# Designing a nanobody against the toxin RelE

The target is the addiction module toxin RelE from the Patescibacteria group.

Target sequence: MQYVFKGNSVKEFSKLHKKAQSQIKQKLDFYMSAQSPLDFAEHLTDFELGEYRFRIGDYRVAFDVENNTVKILKVGHRKDVYK

Starting nanobody, numbered sequentially along the chain: QVQLVETGGGLVQTGGSLRLSCKASGRTSGISATGWFRQAPGKERDFVAKITGILGFITYADSVKGRFTISRDNASNMVYLLMNNLKPEDTAVYYCAASTEYYLSSTSPEAFAYWGQGTQVTVSS

Co-folded model of the target and the binder:
Amino acid sequence: MQYVFKGNSVKEFSKLHKKAQSQIKQKLDFYMSAQSPLDFAEHLTDFELGEYRFRIGDYRVAFDVENNTVKILKVGHRKDVYK
Amino acid sequence: QVQLVETGGGLVQTGGSLRLSCKASGRTSGISATGWFRQAPGKERDFVAKITGILGFITYADSVKGRFTISRDNASNMVYLLMNNLKPEDTAVYYCAASTEYYLSSTSPEAFAYWGQGTQVTVSS
């Protein structure tokens, strides 16, 4: 499975500290290499943020899945993503 | 449109070095990553290295780590591939490629929208 940043999410990611960027990248790469990447995700009931979410420490990555690709819609610290 | 032009290919002895250059022109502000692929006769196009712009990540194929170095000069819209300690198995056509989507870790050719015409690298034994 692959992942791609869509919309404003790449700008959100670029503003995170380098350590946070590295932690998120490492986890996303790990999830995408797993047999069932969506087993690490929560299915969201509020579709405003997307269908799914990864929780990576204090960070949240909201996404949709399309054509076997994780399409990241929002990324940030848990207090910022839900404002 | 984006145009990519590779230079710097040629014939080199085993253990030698070459530096490939890729110049981007046209609407270059939309480029999210630039990379290098290579294709040996009868083989598929293989990933070599890429560098992302805004995100600053560099990725190498395992077969070239420690030998090849990718770098970027944004002022000139140039991306370079310094190839050291070349081996006969590095013989291929090398392609510069550019992405407009923000794939962080993808090394698939399908993630790249624009391609150069290629430059031949031949490593003799």

All structures and binding outcomes here are computed predictions, untested by experiment.

## CDR3 and the target's N-terminal strand

The first mutant, S106→A, changes a serine in the binder's CDR3 that hydrogen-bonds to target Q2. Predicted binding is about the same, so the starting design remains the current lead. The alanine only grazes Q2, while binder S105 gains a hydrogen bond to target K25. Either the bond to Q2 matters little or the new one makes up for it.

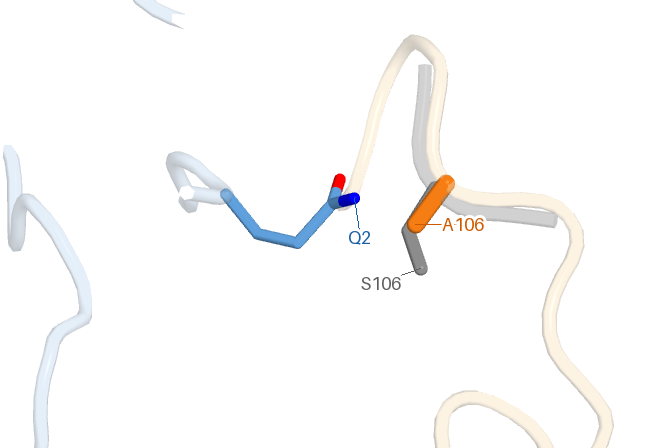
S106→A beside target Q2, with the old side chain in gray, the new one in orange and the target in blue. Dashes in these pictures mark polar contacts in a single prediction; a bond that most other predictions lack is treated as absent in the text.

A111→I enlarges a CDR3 residue that has no lasting contact with the target. The mutant comes out ahead in the prediction and becomes the current lead. I111 merely brushes target Q2, but contacts shift in CDR2: binder L55 trades target F13 and S14 for K18 and Q21, and binder F57 picks up target S22. The benefit may come from a small change in how the whole nanobody sits.

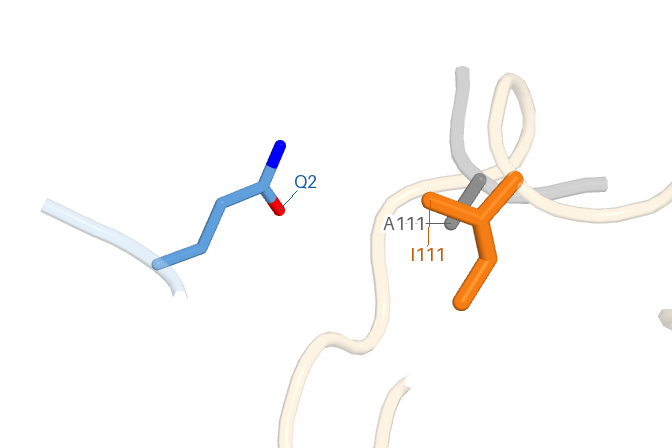
A111→I, shown with target Q2.

S105→R + S106→Q replaces two serines, the first hydrogen-bonded to target Y3 and D29 and the second to target Q2. This mutant is predicted to bind far worse, and it cannot be placed reliably on the target. Arginine might seem a good partner for the acidic D29, but the longer side chains probably do not fit where serines make close hydrogen bonds. Either mutation could be responsible.

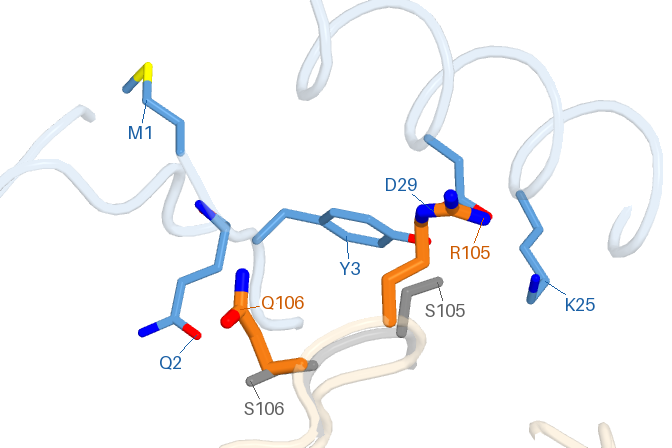
S105→R + S106→Q laid onto the earlier pose, with target Q2, Y3, K25 and D29.

S106→K puts a long, positively charged side chain in place of the serine that bonds to target Q2. Predicted binding is much weaker, with no dependable binding mode. Since alanine is tolerated here, the likely problem is lysine's size or charge more than the missing hydroxyl.

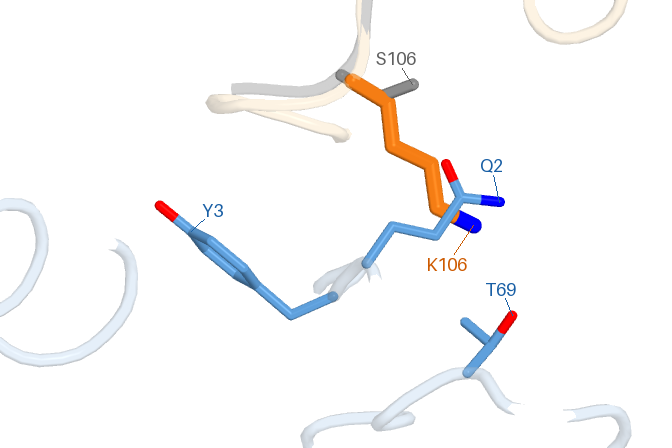
S106→K laid onto the earlier pose, near target Q2, Y3 and T69.

In Y103→N + S106→Y, the binder loses a ring that lies against target Q2 and V4 and gains one where serine bonds to Q2. The pair comes out far behind in the prediction. No convincing complex forms, plausibly because asparagine covers less of the strand, tyrosine crowds position 106, or both.

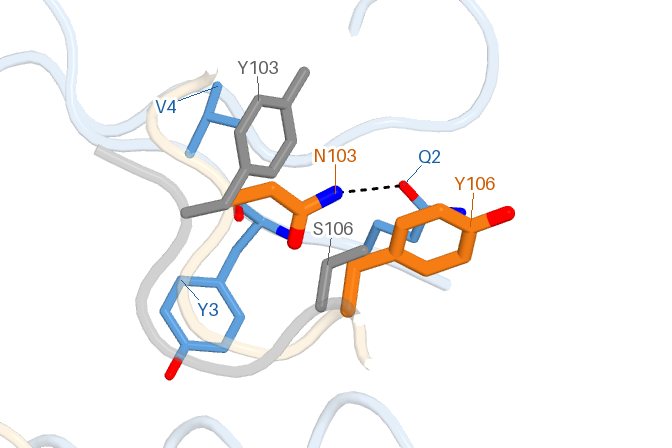
Y103→N + S106→Y along target Q2, Y3 and V4.

Y103→V + S105→R changes the same tyrosine over target Q2 and V4, along with the serine that bonds to target Y3 and D29. It is expected to be a much weaker binder, and its position on the target is uncertain. Valine is hydrophobic but lacks the ring's reach, and arginine may again disrupt the serine's close polar contacts.

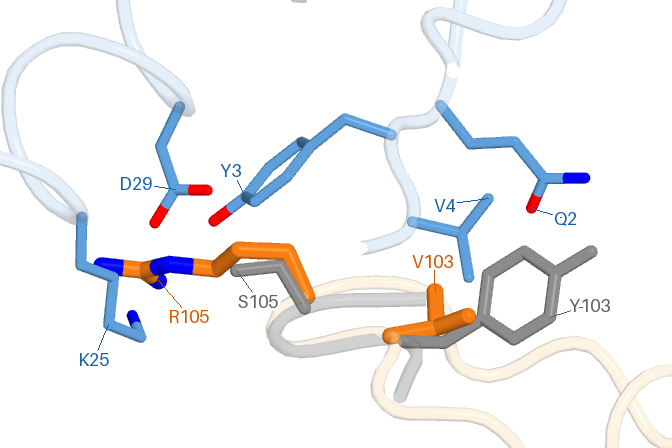
Y103→V + S105→R laid onto the earlier pose, with target Q2, Y3, V4 and D29.

## CDR2 and the target's helices

F57→E + S105→R introduces a charge into each loop. Binder F57, in CDR2, rests against target Q21, S22 and K25, while S105 bonds to target Y3 and D29. The mutant is predicted to bind far worse and finds no clear placement. Both new residues would have an opposite charge nearby, but that apparently cannot replace the ring's packing and the serine's fit. Every mutant carrying R105 so far fares badly, so the cost of E57 itself is unknown.

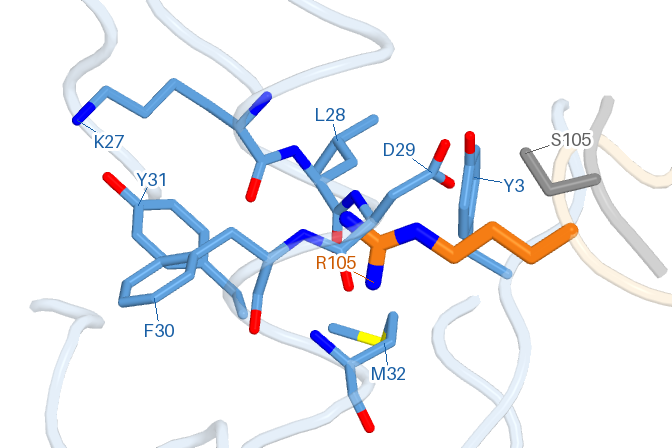
S105→R laid onto the earlier pose, with target Y3, D29 and the residues around D29.

I54→L + L55→V reshapes two aliphatic side chains in CDR2. In the current lead, I54 just reaches target S14, and L55 lies against target K18 and Q21. Predicted binding is much stronger, and both mutations are carried forward. L54 now packs against target V10 and S14, and V55 against F13, S14 and Q21, although binder Y102 loses its contact with F13. The shorter, β-branched valine may let the loop settle closer to the helix, but the gain belongs to the pair.

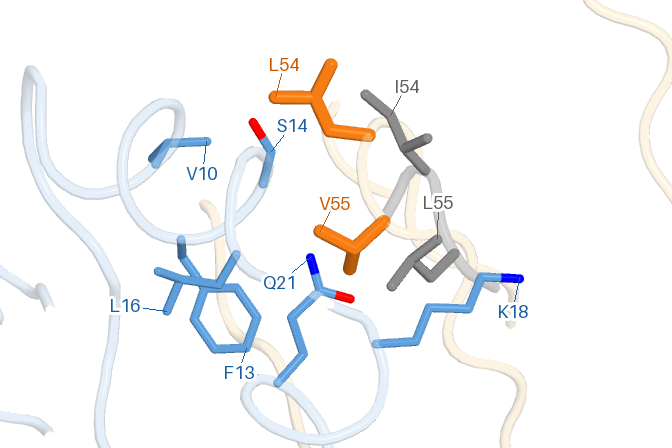
I54→L + L55→V among target V10, F13, S14, K18 and Q21.

## The hydrophobic surface between strand and helices

Y102→A + S106→G trims two CDR3 side chains. Y102 covers target F5 and V10 and forms a backbone hydrogen bond with F5, while S106 bonds to target Q2. In the prediction this mutant falls far behind the current lead, without a well-defined complex. Removing the ring probably costs hydrophobic packing, and glycine may also loosen the loop.

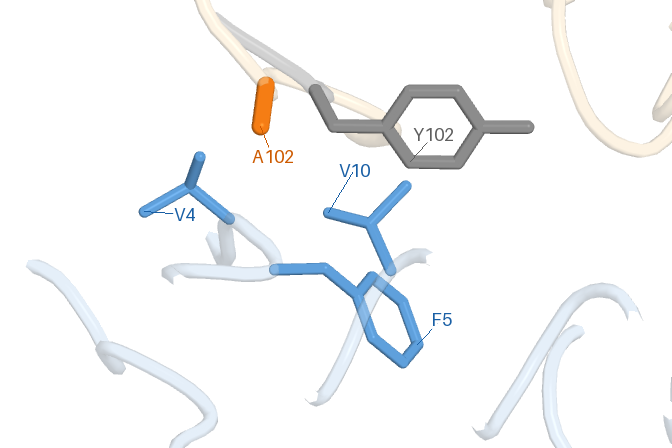
Y102→A, shown with target V4, F5 and V10.

V55→H + F57→Y makes two CDR2 residues larger and more polar. Both touch target F13 and Q21, with V55 also reaching S14 and F57 reaching S22 and K25. The result is expected to be a far weaker binder. There is no trustworthy structure to inspect, but histidine or the added hydroxyl may be hard to accommodate in this closely packed area.

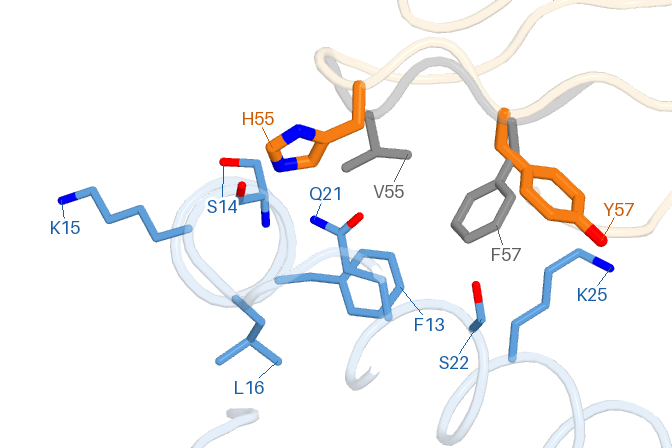
V55→H + F57→Y laid onto the earlier pose, with target F13, S14, Q21, S22 and K25.

T52→V + Y102→A alters a CDR2 threonine with no persistent target contact and again removes the ring over target F5 and V10. Predicted binding is much weaker. V52 also stays clear of the target, and A102 keeps the backbone hydrogen bond to F5 but loses the packing. This suggests that backbone pairing is not enough without the ring, though V52 could also affect the shape of its own loop.

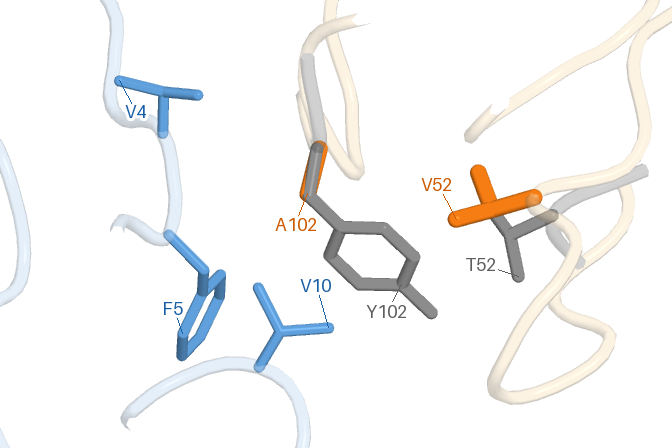
T52→V + Y102→A, shown with target V4, F5 and V10.

L104→I + S106→L changes a CDR3 leucine nestled among target Y3, F5, F13 and K25, together with the serine that bonds to target Q2. This mutant is predicted to bind much worse, and no reliable arrangement emerges. Isoleucine branches closer to the backbone and may fit the pocket poorly, while leucine may be too bulky for position 106.

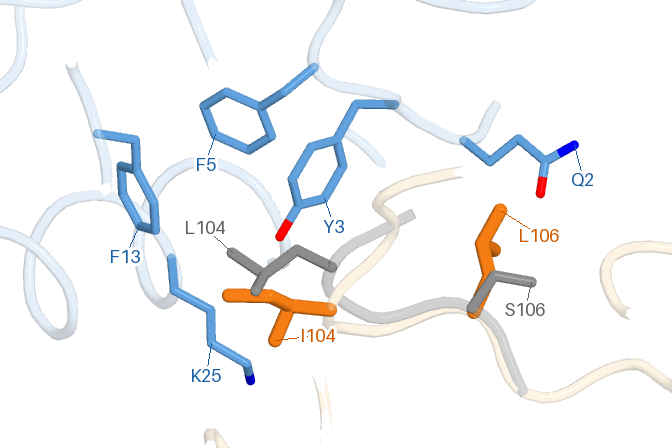
L104→I + S106→L laid onto the earlier pose, with target Q2, Y3, F5, F13 and K25.

## The CDR2 tip and the center of CDR3

G53→F + V55→T adds a ring at a CDR2 position with no regular target contact, and a hydroxyl where valine meets target F13, S14 and Q21. The mutant is predicted to bind better and becomes the current lead. Threonine, similar in shape to valine, keeps that packing and adds a backbone hydrogen bond with target K18. That bond may explain the gain, but F53 could also help by shaping the loop, even though it makes no lasting contact with the target.

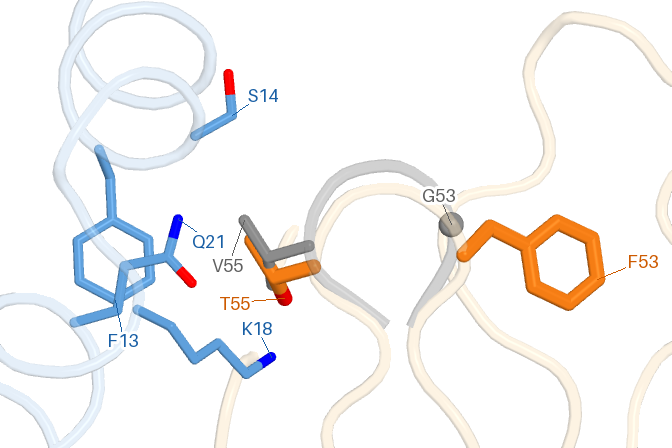
G53→F + V55→T beside target F13, S14, K18 and Q21.

T55→E + Y103→W replaces that threonine, which touches target F13, S14, K18 and Q21, and the tyrosine lying on target Q2 and V4. The prediction puts this mutant far behind. W103 spreads further, adding target Y3 and T69, while E55 keeps F13 and the bond to K18 but loses S14 and Q21. A long, charged side chain probably suits position 55 poorly, although tryptophan's extra contacts are not necessarily favorable either.

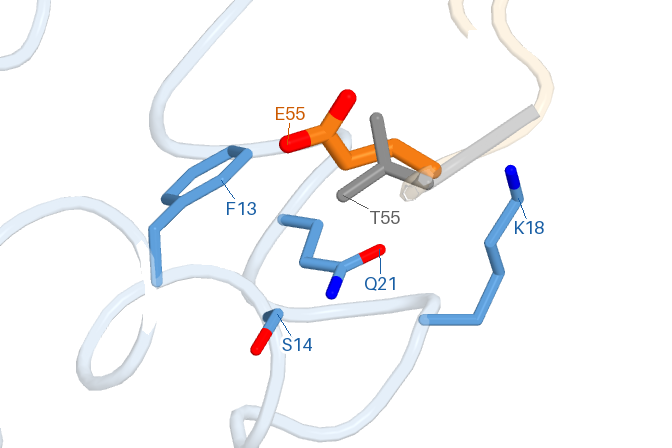
T55→E, shown with target F13, S14, K18 and Q21.

L54→R + T55→V swaps the leucine resting on target S14 for arginine and returns the threonine bonded to target K18 to valine. Predicted binding is essentially unchanged, and the current lead stays. R54 lies against target V10 and S14. V55 keeps threonine's packing without the K18 bond, and binder F57 loses target S22. Arginine's aliphatic stem can apparently stand in for leucine, though gains and losses may be canceling.

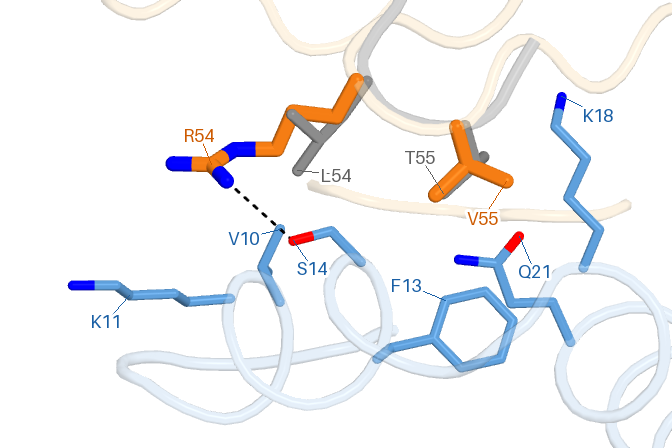
L54→R + T55→V among target V10, F13, S14, K18 and Q21.

L104→Y places an aromatic ring where leucine sits among target Y3, F5, F13 and K25. The mutant is expected to be a much weaker binder and has no settled position on the target. With only this mutation present, the loss traces to position 104, where the pocket is probably too tight for tyrosine or unsuited to its hydroxyl.

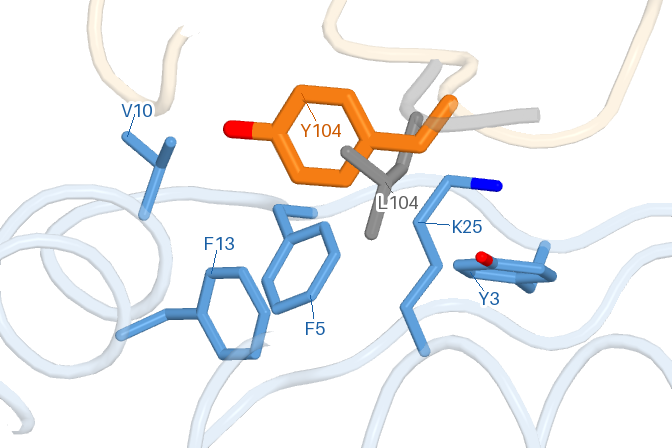
L104→Y laid onto the earlier pose, with target Y3, F5, V10, F13 and K25.

L54→G + T55→L removes the side chain on target S14 and restores the original leucine where threonine meets target F13, S14, K18 and Q21. It comes out far behind in the prediction. G54 has no stable contact, L55 keeps only F13 and S14, and binder F57 loses target S22. The loop seems to sit less snugly on the helices, whether from glycine's flexibility and lost packing or from leucine's bulk.

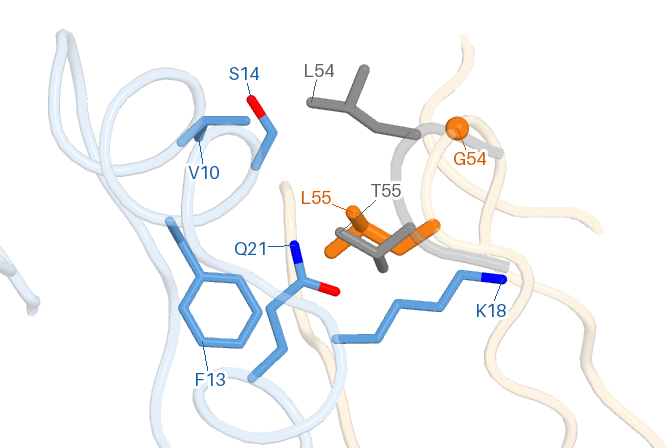
L54→G + T55→L beside target V10, F13, S14, K18 and Q21.

## The whole interface

The best design carries G53→F + I54→L + L55→T + A111→I, and its predicted binding is much stronger than that of the starting nanobody. Its interface is modelled with confidence.

Final sequence: QVQLVETGGGLVQTGGSLRLSCKASGRTSGISATGWFRQAPGKERDFVAKITFLTGFITYADSVKGRFTISRDNASNMVYLLMNNLKPEDTAVYYCAASTEYYLSSTSPEIFAYWGQGTQVTVSS

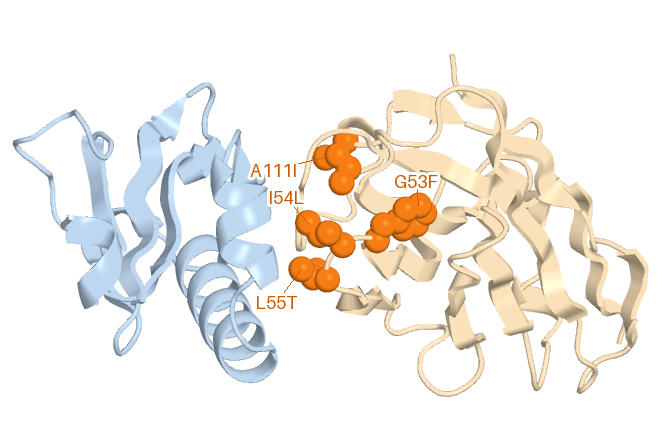
The final complex, with the target in pale blue, the binder in pale orange and the side chains that differ from the start as orange spheres.

The predictions favor keeping the CDR3 stretch that runs along the target's strand. Binder Y102 pairs with the backbone of target F5 and appears to need its ring for packing on F5 and V10. Leucine is the best residue tried at 104, among target Y3, F5, F13 and K25. Binder Y103 and S105 are also worth keeping, although their replacements always come with another mutation. Position 106 accepts a small serine or alanine. Binder E101 forms a salt bridge with target K6, but is never varied.

In CDR2, the predictions favor a compact, β-branched threonine or valine at 55, against target F13, S14 and Q21. They also favor a side chain with some aliphatic length at 54 and retaining phenylalanine at 57, all on evidence from paired mutations. Binder I111, and possibly F53, may help indirectly from the margins.

The clearest changes to avoid are tyrosine at 104 and lysine at 106. Paired mutations also argue against removing the ring at 102, putting arginine at 105, and using long or charged side chains at 55. In these models, close fit seems to count for more than placing an opposite charge near the target's K18, K25 or D29.